Scientist: The target is an NYN domain-containing protein: MRLYIVDGSNAVRRGDYDPRFPEMDEARHEEFLDRVTRAAEPLDGGILIQIFFDGPRRETFPVDTPVQVRFAFDGDADAGILDAVRYRMQSGKGVVVVTQDRDLADQVKEEGAKVIRFSEFETRLRERRA

The starting minibinder is: MLSEYFKEKGKELYRILQRLATLPPEDREEKERLVEEAEKILAELKEFLKEVKRSIGPDASEEMKFKVDSYENYYEDIKAQFEALKR

Predicted starting complex, target first:
Amino acid sequence: MRLYIVDGSNAVRRGDYDPRFPEMDEARHEEFLDRVTRAAEPLDGGILIQIFFDGPRRETFPVDTPVQVRFAFDGDADAGILDAVRYRMQSGKGVVVVTQDRDLADQVKEEGAKVIRFSEFETRLRERRA
Amino acid sequence: MLSEYFKEKGKELYRILQRLATLPPEDREEKERLVEEAEKILAELKEFLKEVKRSIGPDASEEMKFKVDSYENYYEDIKAQFEALKR
């Protein structure tokens, strides 16, 4: 099983985030989560996905899918991502981090994880379905 | 189904937490009622999770363990959020 750890807030806020219009941000979070969940739903047992979002929990539930959603209640998803990488590396199992945040990418690479961009992640999910 | 029970209880709990987050601080009687209700649901979820963990055993697939871990993570998140609102 390959684990993808996804920096979800980085994914949905690449560029035009505007705190004056938080409902746009909510819609982006929902669209991203829906897209990933649908792509992962026809499981063949090959991948697991953890998505980390900043902030308190939104009304979302892990259901019978390979997608787990985690929230940083007090704001710092980066710490949760690093902990998840360290835990996975201890088991000797594969882990790939999906982020375009350079500081986070450098930190997870120091822990031994591979890093890919969101476009590559989406390509991998698409090819898995084909 | 694991997700159906958890989802039903989780929706109920989420509603309570939203009410606690917006409740005027002088409305102490309603706060106490909501806190008691939330604590009951949290206890029910905790007991449900204990039974699920007991039932899957050490030989469960990585996918099954990951799904159970997802429910545990949800529980711990919502409990932490509740404890912050309870103060």

Colleague: All the structures and effects on binding here are computed predictions, not laboratory measurements.

Scientist: If the binder takes Y71F, A80V and A84M, does binding suffer?

Colleague: No, it is predicted to hold steady, so the starting design remains the current lead. All three changes sit in helix 3. Binder residue 71 rests against target P62 with or without its hydroxyl, and M84 meets target F73 as alanine does. Binder V80 loses alanine's faint contact with that ring, so the added bulk finds no new partner.

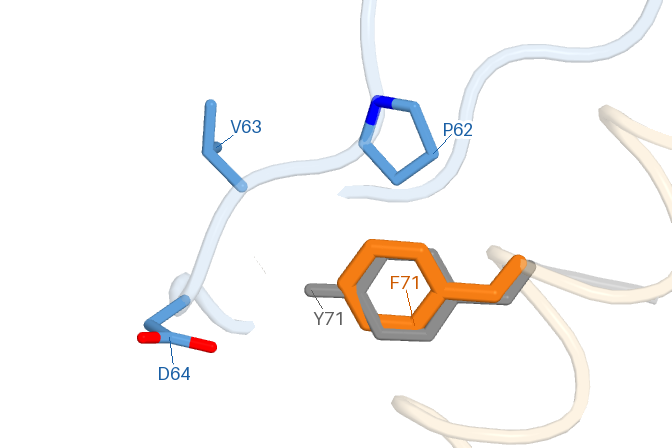
Binder change Y71F near target P62, V63 and D64, with the old side chain gray, the new one orange and target residues blue. Here and below, any dashes link polar atoms that lie close in one sampled model; the text counts only contacts that most of the models share.

Scientist: True or false: K7I, Y71L and Q81M cost the binder some binding.

Colleague: False; predicted binding is retained, and the current lead stays. In helix 1, binder I7 keeps target F61 and adds V63. However, binder L71 lets go of target P62, residue 81 trades target F73 for R57, and binder K67 leaves target D64. The gains and losses may cancel.

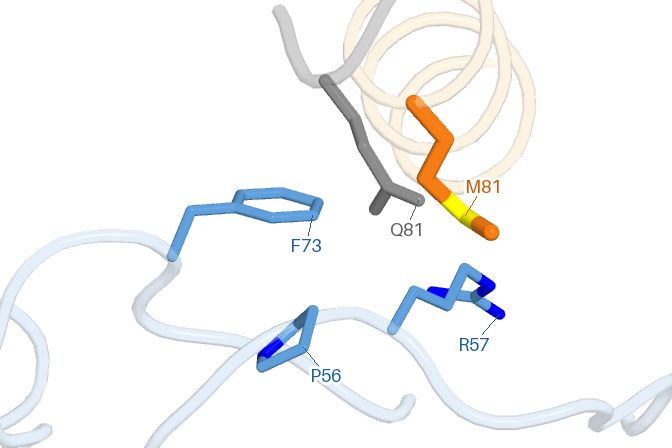
Binder change Q81M with target P56, R57 and F73.

Scientist: Good or bad for binding: D69S with Y71M?

Colleague: Neither, in the prediction, so this variant is set aside. Binder S69 keeps the hydrogen bond to target Q68 but, being neutral, gives up the salt bridge to target R70. Binder residue 71 goes from leaning on target P62 to grazing V63. A new hydrogen bond from binder N73 to target Q68 may compensate.

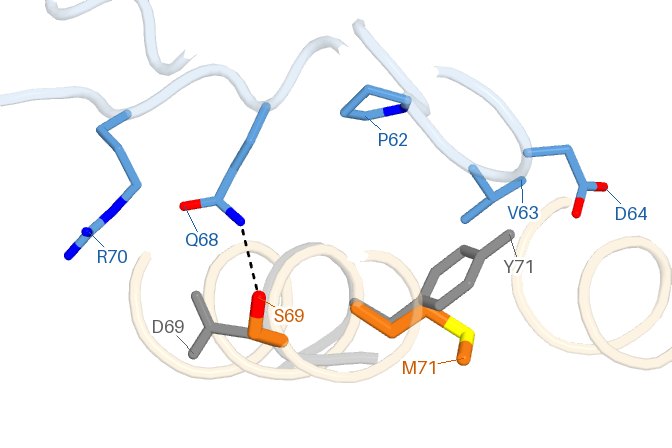
Binder changes D69S and Y71M with target P62, V63, Q68 and R70.

Scientist: Would binding suffer with E63L and N73G?

Colleague: No, it is predicted to improve, and this variant becomes the current lead. Binder E63 only skims the target, whereas leucine settles against target M1 and P66, both suited to a nonpolar partner. Glycine at 73 gives up a hydrogen bond to the backbone of target V69. Meanwhile, target R70 switches its salt bridge from binder D69 to D77, which also gains a hydrogen bond to the backbone of target F71. Glycine may make room for that, though neither change can be credited alone.

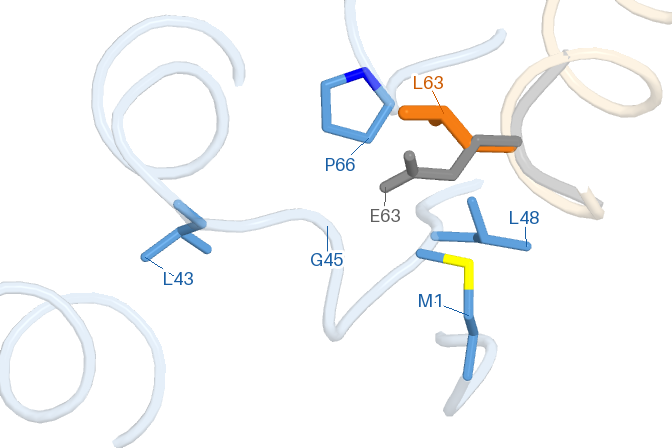
Binder change E63L with target M1, L43, L48 and P66.

Scientist: True or false: adding G73E and Y74A costs some binding.

Colleague: True, predicted binding falls, and both are dropped. Binder E73 forms a salt bridge with target R70, as does binder D69 again, but binder D77 loses its hold on target R70 and F71. Removing the ring at binder 74 loses target F61 and leaves just a trace of contact with R57. The new charge pairs apparently cannot repay those losses.

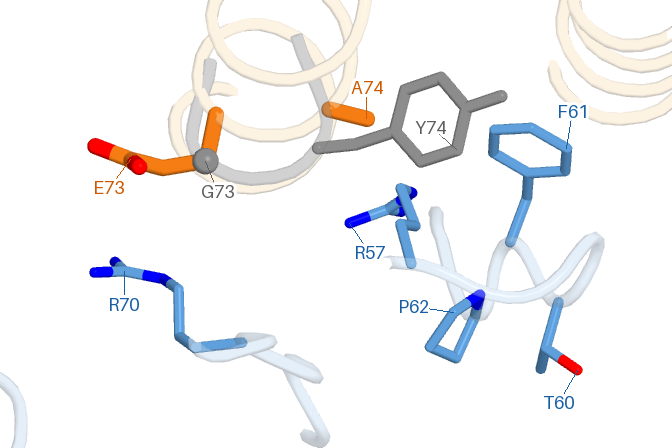
Binder changes Y74A and G73E with target R57, F61 and R70.

Scientist: Is Y14R on its own good or bad for binding?

Colleague: Bad, by the prediction, so tyrosine stays. From helix 1, binder Y14 lies against target loop residues R58 and E59. Arginine finds no lasting partner, perhaps because it replaces a broad ring with a positive charge near the target's own arginines. Farther away, binder K67 loses target D64, and binder D77 loses target R70.

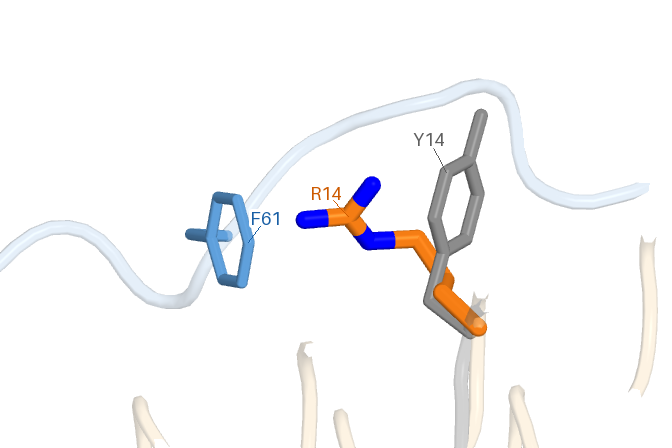
Binder change Y14R with target F61, the old binder overlaid on the new pose.

Scientist: If K7V, E76Q and D77I are made, does binding suffer?

Colleague: Yes, predicted binding suffers greatly, and the current lead stands. There, binder K7 touches target F61, binder E76 pairs with target R70, and binder D77 pairs with target R57 and R70 while bonding to the F71 backbone. The variant cannot be placed reliably, so its contacts are unknown. Removing two acids that face arginines is a plausible cause, though K7V may contribute.

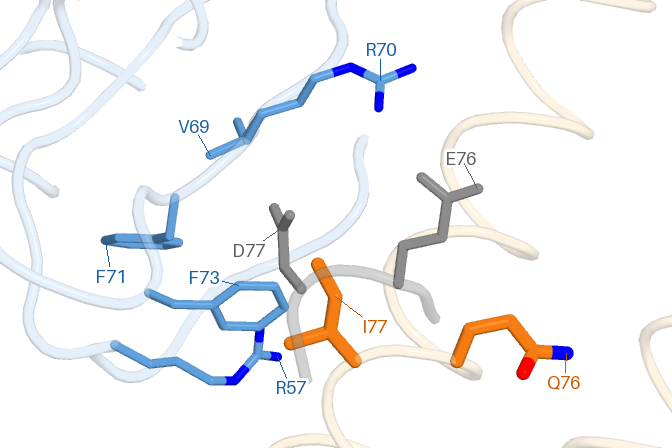
Binder changes D77I and E76Q with target R57, R70 and F71.

Scientist: True or false: D69S, this time alone, costs binding.

Colleague: False; it gains predicted binding and joins the current lead. Serine keeps the hydrogen bond to target Q68, and binder K67 gains a salt bridge with target D64. Unlike in the starting design, binder D69 has no salt bridge to lose here, so a small neutral group may do its job at less cost. That, or the absence of Y71M, could explain the difference from the earlier variant.

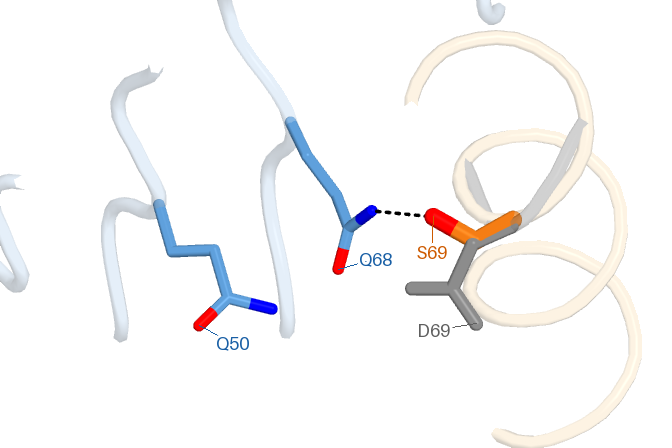
Binder change D69S with target Q50 and Q68.

Scientist: Good or bad for binding: S70F next door?

Colleague: Very bad, as modelled, so serine stays. Binder S70 sits against target Q68 and hydrogen bonds to it. With phenylalanine, no trustworthy arrangement of the complex emerges. The ring cannot make that bond and is probably too large for the space.

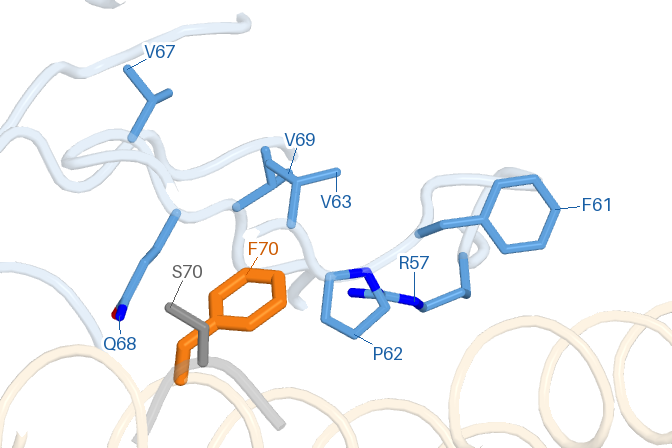
Binder change S70F with target F61, V67, Q68 and V69.

Scientist: Would E62N, F66Y and Y74Q make binding suffer?

Colleague: Yes, severely in the prediction, which leaves the binder's placement uncertain. None is kept. In the current lead, binder E62 forms salt bridges with target R88 and K93 and bonds to the M1 backbone. Binder F66 nestles among target L48, Q50 and P66 through Q68, while binder Y74 covers target R57, F61 and P62. The lost charge, added hydroxyl or missing ring could each hurt.

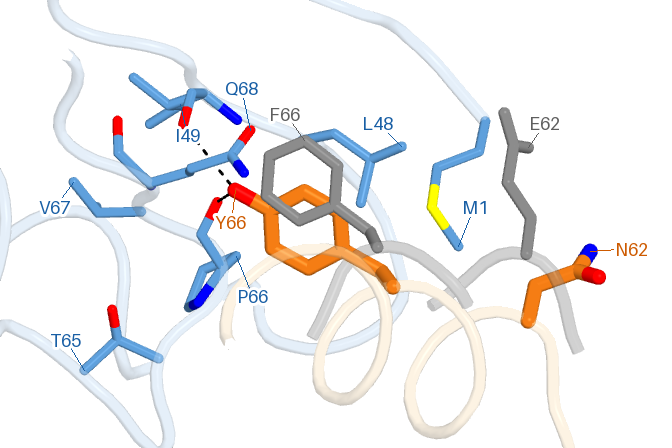
Binder changes F66Y and E62N with target M1, L48, P66 and Q68.

Scientist: True or false: L2N, I78V and K79L cost the binder some binding.

Colleague: False; computed binding improves, and all three enter the current lead. Binder I78 has no consistent target contact, but the smaller valine meets target R57, possibly by letting helix 3 sit closer. Binder residues 2, in a loop, and 79 have no stable partner on the target before or after, so contacts do not explain any part they play.

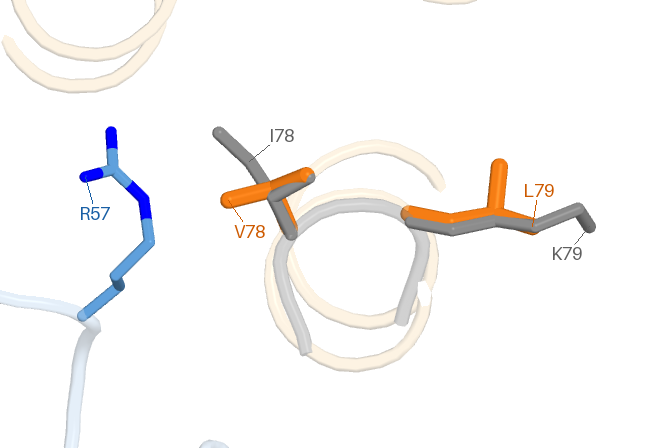
Binder changes I78V and K79L with target R57.

Scientist: F6G with F66A: good or bad for binding?

Colleague: Bad, with a large predicted loss, so both are discarded. Alanine merely brushes target T65 and P66, vacating most of the patch that binder F66 fills. Binder S70 also loses its hydrogen bond to target Q68, and a new contact between binder Y71 and target F61 seems little compensation. Binder F6 has no regular target contact, but glycine there, which grazes target F61, may destabilize helix 1.

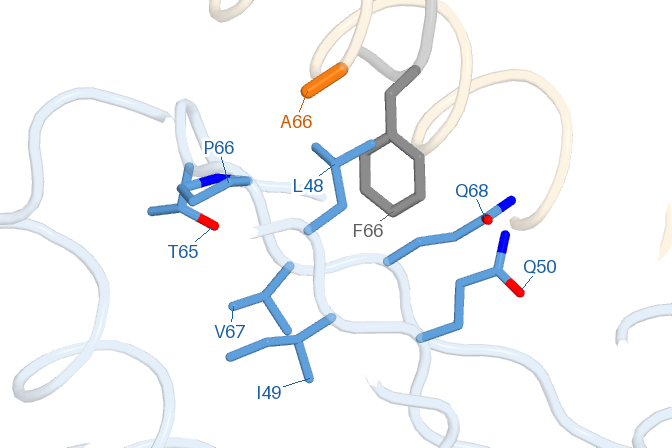
Binder change F66A with target L48, Q50, T65, P66 and Q68.

Scientist: If the binder takes L63Y, S69A and E76Q, does binding suffer?

Colleague: Yes, it is expected to weaken, and the current lead is unchanged. Binder Y63 keeps target P66 but exchanges M1 for T65. Binder A69 lacks the hydroxyl that bonds to target Q68, and binder Q76 lacks the charge that pairs with target R70. Any of these could account for the decline.

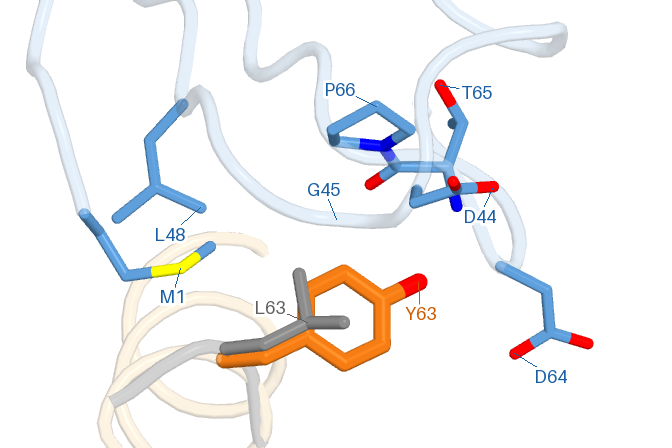
Binder change L63Y with target M1, T65 and P66.

Scientist: True or false: Y14E, F66V and Q81L cost binding.

Colleague: True, predicted binding drops sharply, with no dependable bound structure, so none carries forward. The variant removes the binder ring beside target R58 and E59 and the one beside target L48 and P66. It also removes the amide of binder Q81, which in the current lead bonds to the backbone of target R57. Weakening several anchors at once is the likely trouble.

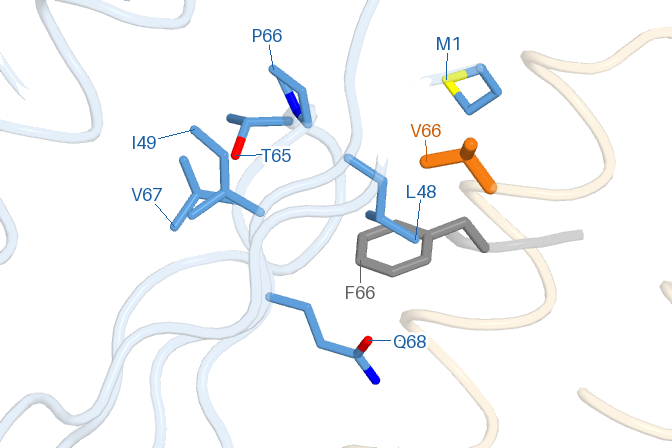
Binder change F66V with target L48, P66, V67 and Q68.

Scientist: Good or bad for binding: G57S, Y74F and Q81W?

Colleague: Good, according to the prediction, and this variant becomes the current lead. Binder W81 gives up glutamine's hydrogen bond but spreads over target P56, F71 and F73, a nonpolar surface that suits a large ring. Nearby, binder V78 gains target F71, and binder A80 gains target F73. Binder F74 keeps target F61 while releasing R57, and the binder's loop residue 57 stays out of the interface. Better hydrophobic packing is a reasonable inference, although no change is isolated.

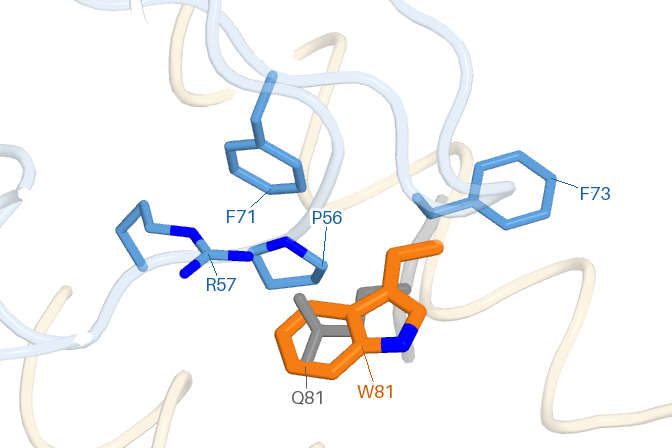
Binder change Q81W with target P56, R57, F71 and F73.

Scientist: Would binding suffer with F66P alone?

Colleague: Yes, the predicted loss is large, and phenylalanine stays. Proline removes the ring lying against target L48, Q50, P66 and Q68, and the binder no longer docks convincingly. Lacking a backbone amide hydrogen, proline may also distort helix 3.

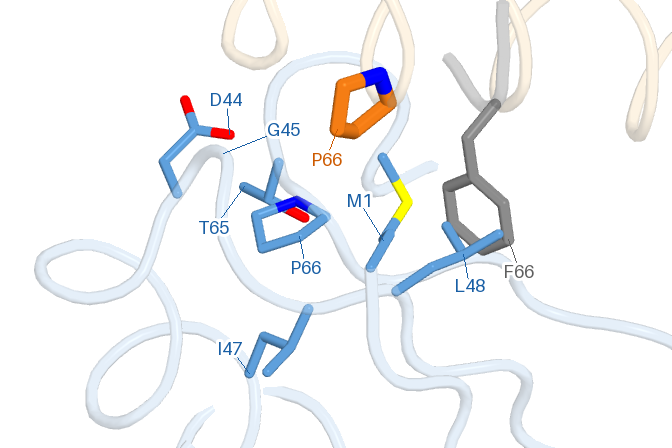
Binder change F66P with target M1, L48, T65 and P66.

Scientist: Which design comes out best overall?

Colleague: The current lead, which is predicted to bind far better than the start. It carries L2N, G57S, E63L, D69S, N73G, Y74F, I78V, K79L and Q81W: MNSEYFKEKGKELYRILQRLATLPPEDREEKERLVEEAEKILAELKEFLKEVKRSISPDASELMKFKVSSYEGFYEDVLAWFEALKR

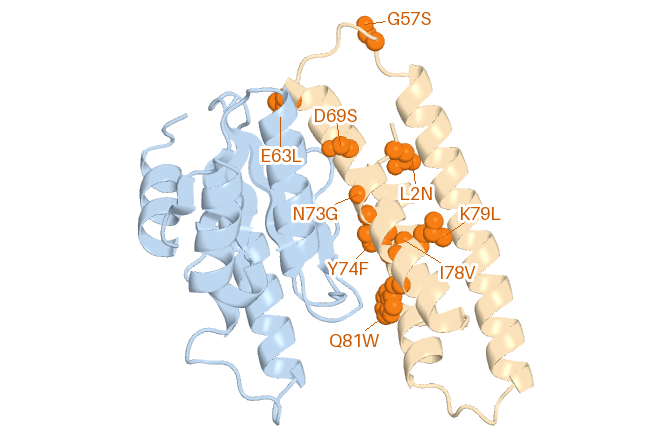
The whole final complex, with the target pale blue, the binder pale orange and side chains that differ from the start as orange spheres.

Scientist: So what does this target want from a binder?

Colleague: The predictions favor a helix with nonpolar anchors toward both ends. At one end, binder L63 meets target M1, L43 and P66, beside binder F66 over target L48 and P66. At the other, binder V78, A80, W81 and A84 cover the patch around target F71 and F73. Rings are also favored at binder 74, against target F61, and at binder 14, against the target loop around R58.

Between the anchors, they favor small residues: binder serines 69 and 70 bonding to target Q68, and glycine 73 beside target R70. Acids fit where they meet positive partners, with binder E62 facing target R88 and K93, and binder E76 and D77 facing target R70.

Single changes argue against phenylalanine at binder 70, proline at 66 and arginine at 14. With less certainty, since the changes come in groups, the predictions also discourage other replacements of binder F66, removing the ring at 74 and neutralizing those paired acids.